The starting design was a 74-residue helical minibinder against bacteriophage Gp15 protein. All structures and binding effects described here came from computation, not experiment.

Target sequence: MWYDLEYDRVLIEQSIAKQYRVLPSEQGDLRYSDWIKMVSGLMDDTPLGRIVMIRSETDKERIKNFSLEQRRIQSDWKRFRSQRLQHFDSNDYDKQMLALESMFASLAGGEKK

Starting binder: SKKLTRALFDQFFELAEELKNKGYVDAELYNEAKKAYDNGDIQKAARLSLKLLKGIKKAVAQSEEAKKIFKEYI

In silico complex, binder last:
């Protein structure tokens, strides 16, 4: 994964605000099912989208030309992933499974069939 | 612009392929899902990925190897 629903909560809030015009202060009132549909539909021209593009870059020529900030974005993500890997428990498995299920269900056109 | 769904599917199929190679994932179901995704049929790819994920959930519940692979990709 190139983003995390908890680690990237602020980026997700900003991205939903930009794309859907829902203020961060209003997002706490969303049902999880509506919120996850919004997250699943986020575009690459949002704050989260820009970060994901940097984290997921594998082209060595593009990486060589990264700014210091872009390098920090990649290194911060790798550090977070390493730390999470060492402390990944049964609750984390359940959270990630639910997130994947909810995202794919949203993309399949909802839960009915 | 493009949805972040590409990042989701690309990473999920790397996970599913590794689990397929270890015998935890149905190879025909994986090939169908990957084909649907490569053809741009996102709704079909998502439906098939839900089926793959059901099998992955069972594998993760029953196998320490599958748990380790899952947490390394996700």
């Amino acid at each position: 994964m190139w983003y995390d629903l908890e680690y990237d909560r602020v980026l997700i809030e900003q991205s939903i605000a930009k794309q859907y015009r829902v203020l961060p202060s209003e997002q706490g009132d969303l049902r999880y099912s509506d919120w996850i549909k919004m997250v699943s539909g986020l575009m690459d021209d949002t704050p989260l989208g820009r970060i994901v593009m940097i984290r997921s870059e594998t082209d060595k020529e593009r990486i060589k030309n990264f700014s210091l900030e872009q390098r920090r974005i990649q290194s911060d993500w790798k550090r977070f992933r390493s730390q999470r890997l060492q402390h990944f428990d049964s609750n984390d498995y359940d959270k990630q499974m639910l997130a994947l299920e909810s995202m794919f269900a949203s993309l399949a056109g909802g839960e009915k069939k | 612009s493009k949805k972040l769904t590409r990042a989701l599917f690309d990473q999920f199929f790397e996970l599913a392929e590794e689990l397929k190679n270890k015998g935890y994932v149905d190879a025909e179901l994986y090939n169908e899902a990957k084909k649907a995704y490569d053809n741009g049929d996102i709704q079909k790819a998502a439906r098939l990925s839900l089926k793959l994920l059901k099998g992955i959930k069972k594998a993760v519940a029953q196998s320490e190897e599958a748990k380790k692979i899952f947490k390394e990709y996700i």

The binder's N-terminus made backbone hydrogen bonds to target Leu42 and Asp44. Helices 1 and 3 surrounded target Phe104 and Leu107, while helix 4 and the tail reached target Arg81, Phe88 and Tyr93. Each variant was built on, and compared with, the best design so far, the incumbent.

## Variant 1: K3T, R47N, S49W, K67L

Binder Lys3 lay against target Gly41 and Met43, Arg47 against Ala108, and Ser49 against Phe104; Lys67 touched and hydrogen-bonded to Tyr93. Together, the four substitutions were predicted to be tolerated. The first three kept their partners, while Leu67 had no steady contact. Opposing effects may have cancelled. The starting design remained the incumbent.

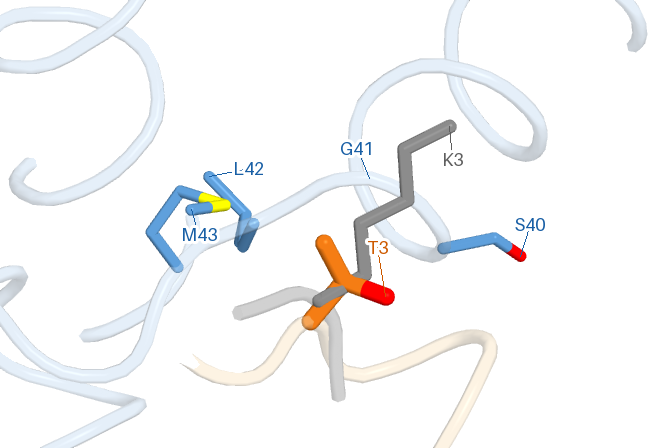
K3T, with the old side chain gray, the new one orange, and target Ser40, Gly41, Leu42 and Met43 blue. Here and below, any dashes link polar atoms that lie close in one sampled model; the text goes by what most predictions agree on, which may be fewer bonds.

## Variant 2: K2R

Binder Lys2 hydrogen-bonded through its backbone to target Asp44. The variant ranked about level and was not kept. Arg2 lost those bonds and rested on target Met43, suggesting that they were dispensable or that the new packing compensated.

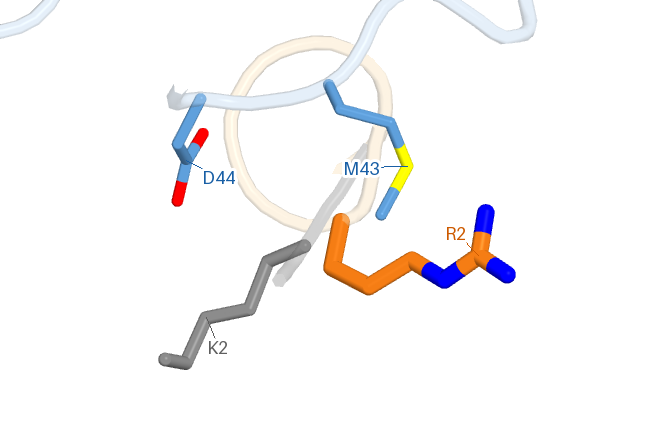
K2R beside target Met43 and Asp44.

## Variant 3: A7L

Binder Ala7, on helix 1, only grazed target Trp2 and Val52. Leucine was predicted to be advantageous, and this variant became the incumbent. Leu7 reached target Trp2 and Ser56, probably covering surface that alanine's methyl group had left exposed.

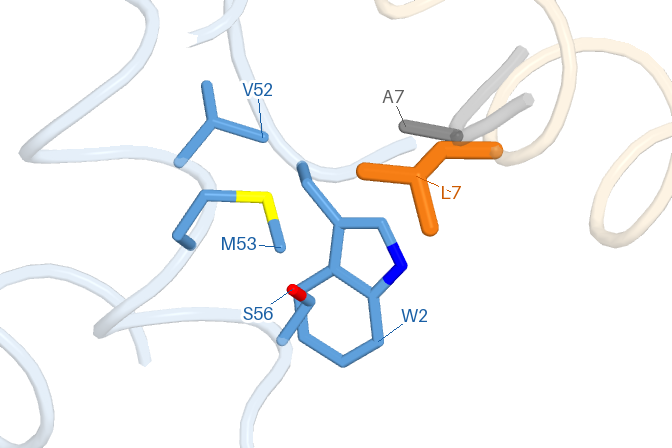
A7L among target Trp2, Val52, Met53 and Ser56.

## Variant 4: R47K

In the incumbent, binder Arg47 hardly reached target Ala108. Lysine scored much the same and was set aside. It leaned on Ala108 and preserved the positive charge, plausibly a minor change at the interface's edge.

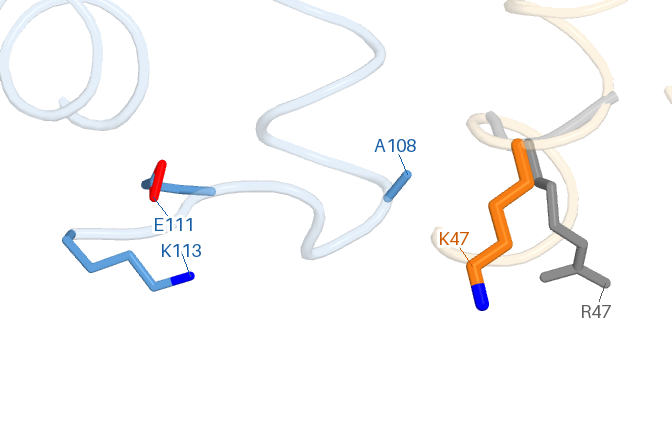
R47K near target Ala108, Glu111 and Lys113.

## Variant 5: F12Y

Binder Phe12 rested against target Phe104. The substitution was expected neither to help nor to hurt, and the incumbent stayed. Tyr12 kept the aromatic contact, its hydroxyl apparently adding little.

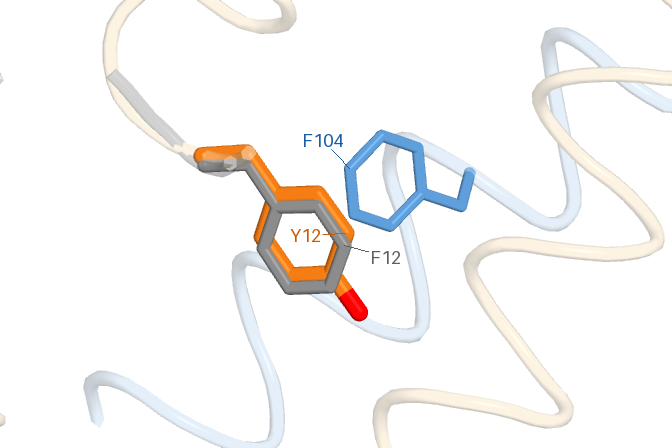
F12Y against target Phe104.

## Variant 6: L4F, Q43N, L50S, K57N

Binder Leu4 touched target Leu42, Met43, Asp44 and Gly49, sharing a backbone hydrogen bond with Leu42. Gln43 skirted target Leu107 to Gly109, Leu50 covered Glu101, Phe104 and Ala105, and Lys57 touched Met97 and formed a salt bridge with Glu101.

This combination ranked worse and was discarded. Phe4 found other neighbours but lost the backbone bond, Asn43 stayed marginal, Ser50 gave up most of leucine's packing, and Asn57 lacked the salt bridge. Any of these losses could have contributed.

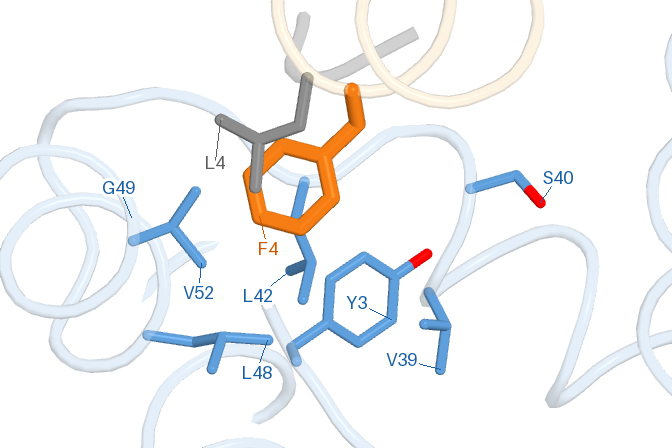
L4F among target Tyr3, Val39, Ser40, Leu42, Leu48, Gly49 and Val52.

## Variant 7: L4H

Binder Leu4 sat between target Leu42 and Gly49, its backbone paired with that of Leu42. Histidine was predicted to be severely damaging and was rejected. His4 contacted only Leu42, making a different hydrogen bond, and binder Ser1 and Lys2 lost their bonds to target Asp45 and Asp44. A polar ring probably suited this hydrophobic site poorly and unsettled the N-terminus.

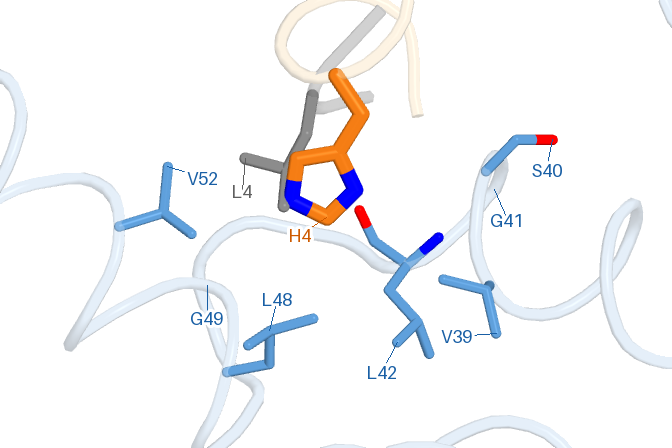
L4H among target Val39 to Leu42, Leu48, Gly49 and Val52.

## Variant 8: F70M

Binder Phe70, on helix 4, contacted target Tyr93, Gln96, Met97 and Leu100. Methionine was predicted to be tolerated but was not adopted. Met70 retained only Tyr93 and Met97, though new contacts elsewhere, including binder Ile74 with target Phe88, may have compensated.

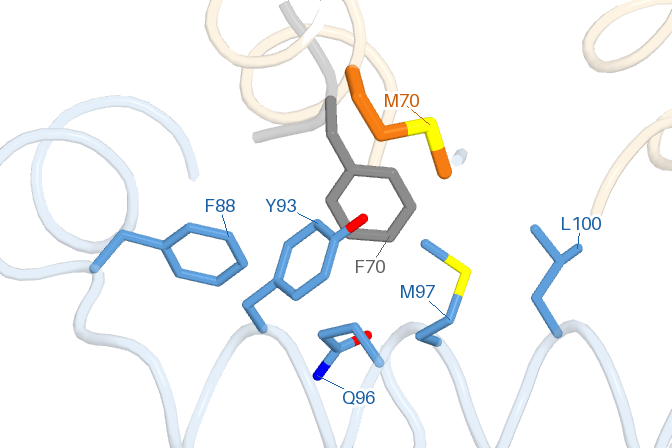
F70M among target Phe88, Tyr93, Gln96, Met97 and Leu100.

## Variant 9: K3R

Binder Lys3 lay along target Met43. The variant scored level with the incumbent, which stayed. Arg3 made the same contact, as one might expect of another long, positively charged side chain.

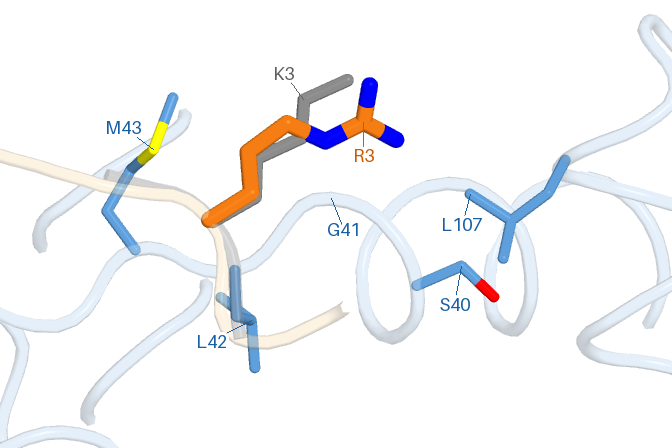
K3R near target Ser40 to Met43 and Leu107.

## Variant 10: L4F

Here phenylalanine alone replaced binder Leu4, the backbone partner of target Leu42. The result was inferior by the score and was dropped. Phe4 touched more target residues, including Tyr3, Leu48 and Val52, yet the backbone bond disappeared, as did the bonds to target Asp44 and Asp45. The bulky ring probably displaced the N-terminus, so extra contacts need not mean a better fit. This substitution could also account for variant 6's decline.

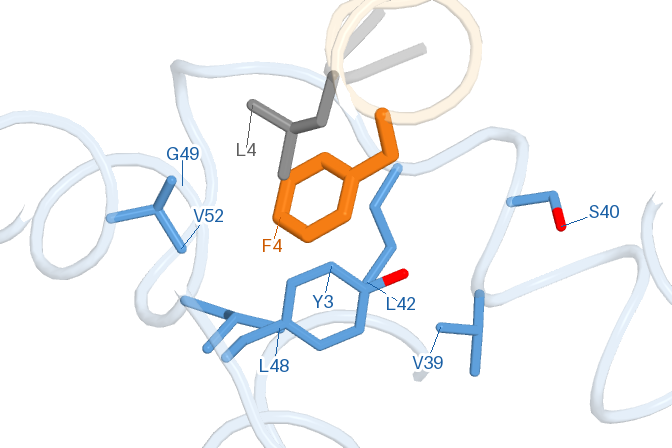
L4F among target Tyr3, Val39, Ser40, Leu42, Leu48, Gly49 and Val52.

## Variant 11: Q43S

Binder Gln43 only brushed target Leu107, Ala108 and Gly109. Serine ranked no better or worse and was not retained. Ser43 hydrogen-bonded to the backbone of Ala108, but such a peripheral bond may gain little over one to water.

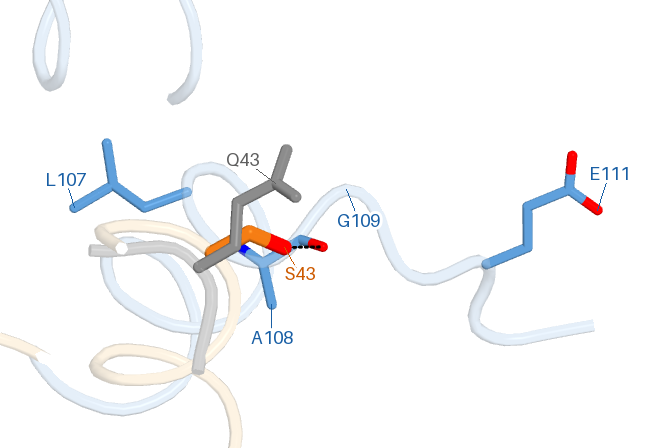
Q43S near target Leu107, Ala108, Gly109 and Glu111.

## Variant 12: K67Y

Binder Lys67, on helix 4, touched target Tyr93 and hydrogen-bonded to it through the backbone. Tyrosine scored above the incumbent and was carried forward alongside Leu7. Tyr67 exchanged Tyr93 for Phe88, in a target loop. Packing between aromatic rings likely explained the gain; leucine here had found no steady partner in variant 1.

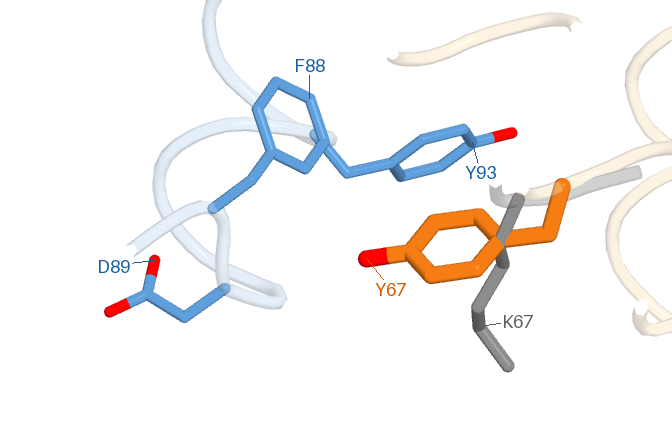
K67Y near target Phe88, Asp89 and Tyr93.

## Variant 13: L4I, T5V, F9Y, Q43E

Binder Leu4 occupied the site beside target Leu42, Thr5 touched Leu107, Phe9 contacted Phe104 and Leu107, and Gln43 grazed Leu107 to Gly109. The set was expected to help, and all four substitutions entered the incumbent.

Unlike the rings tried there, Ile4 preserved the backbone bond to Leu42, while also reaching target Tyr3 and Leu48. Val5 offered Leu107 a more hydrophobic partner, Tyr9 kept its contacts, and Glu43 remained marginal. Binder Leu7 lost its packing on target Trp2. Better nonpolar fit was a plausible cause, but no single substitution could be credited.

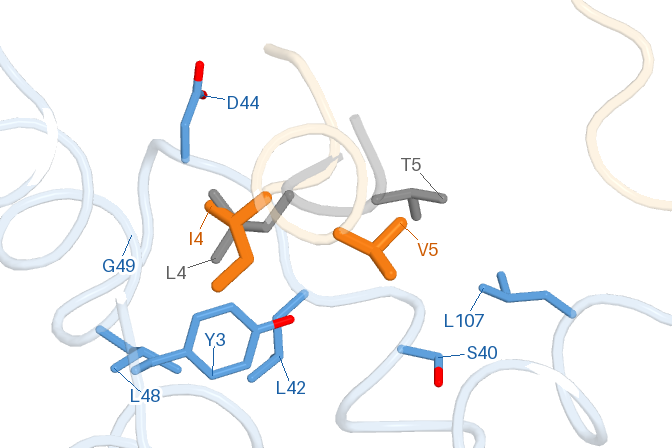
L4I and T5V among target Tyr3, Ser40, Leu42, Asp44, Leu48, Gly49 and Leu107.

## Variant 14: K71Q

Binder Lys71 lay across target Leu85 and Phe88. Glutamine was predicted to be tolerated, leaving the incumbent in place. Gln71 kept both contacts, so the charge seemed unimportant.

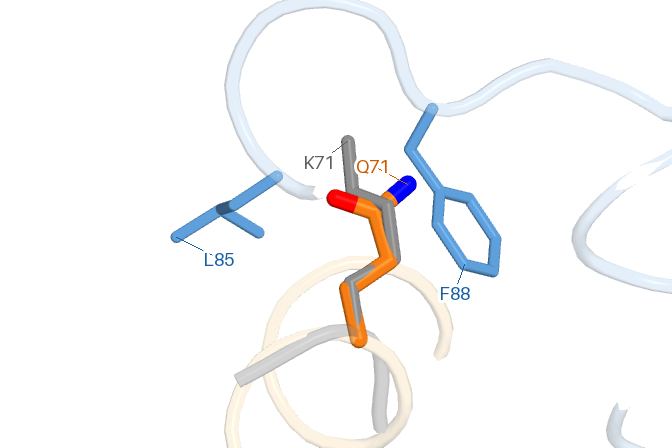
K71Q beside target Leu85 and Phe88.

## Variant 15: K71A

Alanine shortened the same binder lysine, which spanned target Leu85 and Phe88. This variant ranked about even and was not kept. Ala71 touched only Phe88, but binder Tyr67 and Phe70 gained interactions with that residue, perhaps making up the difference.

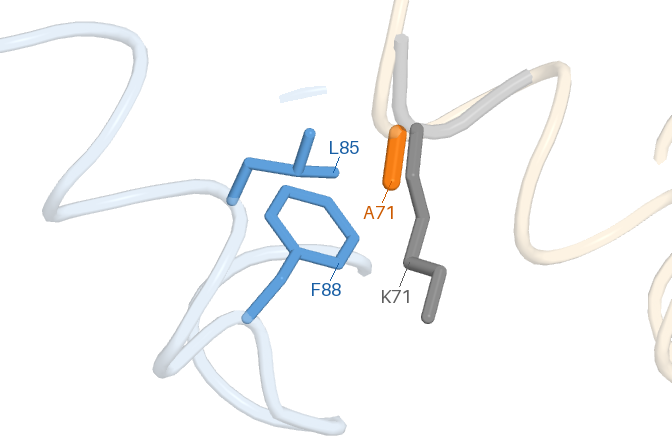
K71A beside target Leu85 and Phe88.

## Variant 16: S1Q, K2M, L7E, L8V

Binder Ser1 touched target Met43 and hydrogen-bonded to Asp45, while Lys2 bonded to Asp44. Leu7 now only skimmed target Trp2, Val52, Met53 and Ser56, and Leu8 nestled against Leu100, Met103 and Phe104.

The variant scored far below the incumbent and was discarded. Gln1 and Met2 kept the hydrogen bonds. Glu7, however, brought a charge against hydrophobic Val52 and Met53, and the shorter Val8 lost Leu100 and Phe104, touching Met1 and Tyr3 instead. These two were the likeliest causes, though neither was tested alone.

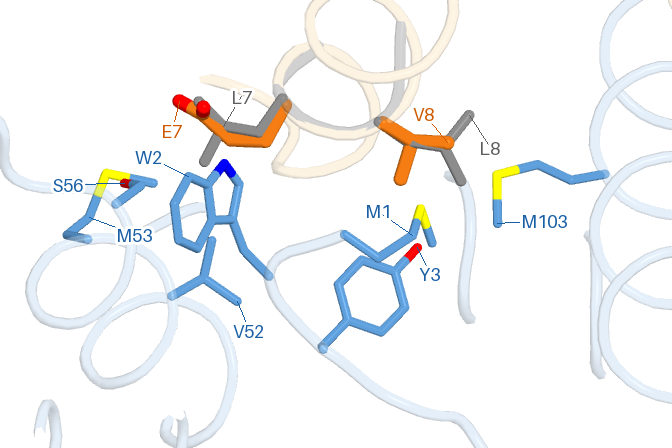
L8V and L7E among target Met1, Trp2, Tyr3, Val52, Met53, Ser56 and Met103.

## The resulting design

Variant 13 was the best overall, carrying L4I, T5V, A7L, F9Y, Q43E and K67Y. It ranked far better than the start, and its interface was predicted with confidence.

Final binder: SKKIVRLLYDQFFELAEELKNKGYVDAELYNEAKKAYDNGDIEKAARLSLKLLKGIKKAVAQSEEAYKIFKEYI

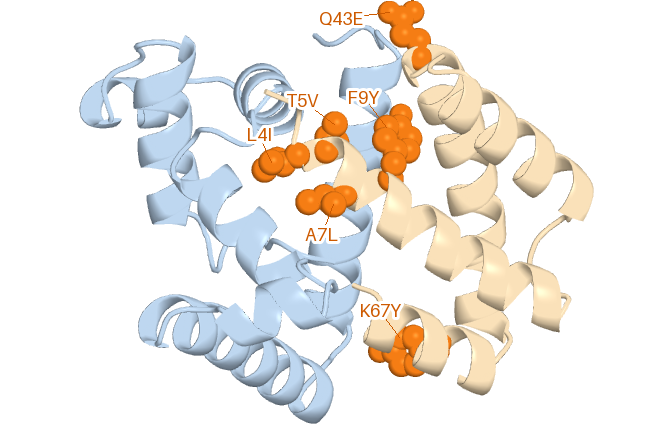
The final complex, with the target pale blue, the binder pale orange, and side chains that differ from the start as orange spheres.

## What the target wants from a binder

The predictions favored a branched aliphatic residue at binder position 4, leucine or isoleucine, with its backbone bonded to target Leu42. They also favored leucine over alanine at position 7, and tyrosine at 67, facing target Phe88.

The modelled core set binder Val5, Leu8, Tyr9, Phe12, Ala46, Leu50, Leu53 and Phe70 against the hydrophobic face running from target Met97 to Ala108. Binder Lys57 paired with target Glu101, and the tail's backbone bonded to target Arg81 and Arg84. Several of these positions were never varied alone, so their support was mainly structural. Binder positions 2, 3, 43, 47 and 71 tolerated the single substitutions tried, as did 12 with tyrosine and 70 with methionine.

The predictions argued most clearly against rings at position 4, especially histidine. Less firmly, because the substitutions came in groups, they discouraged a negative charge at 7, smaller side chains at 8 and 50, and loss of the salt bridge at 57.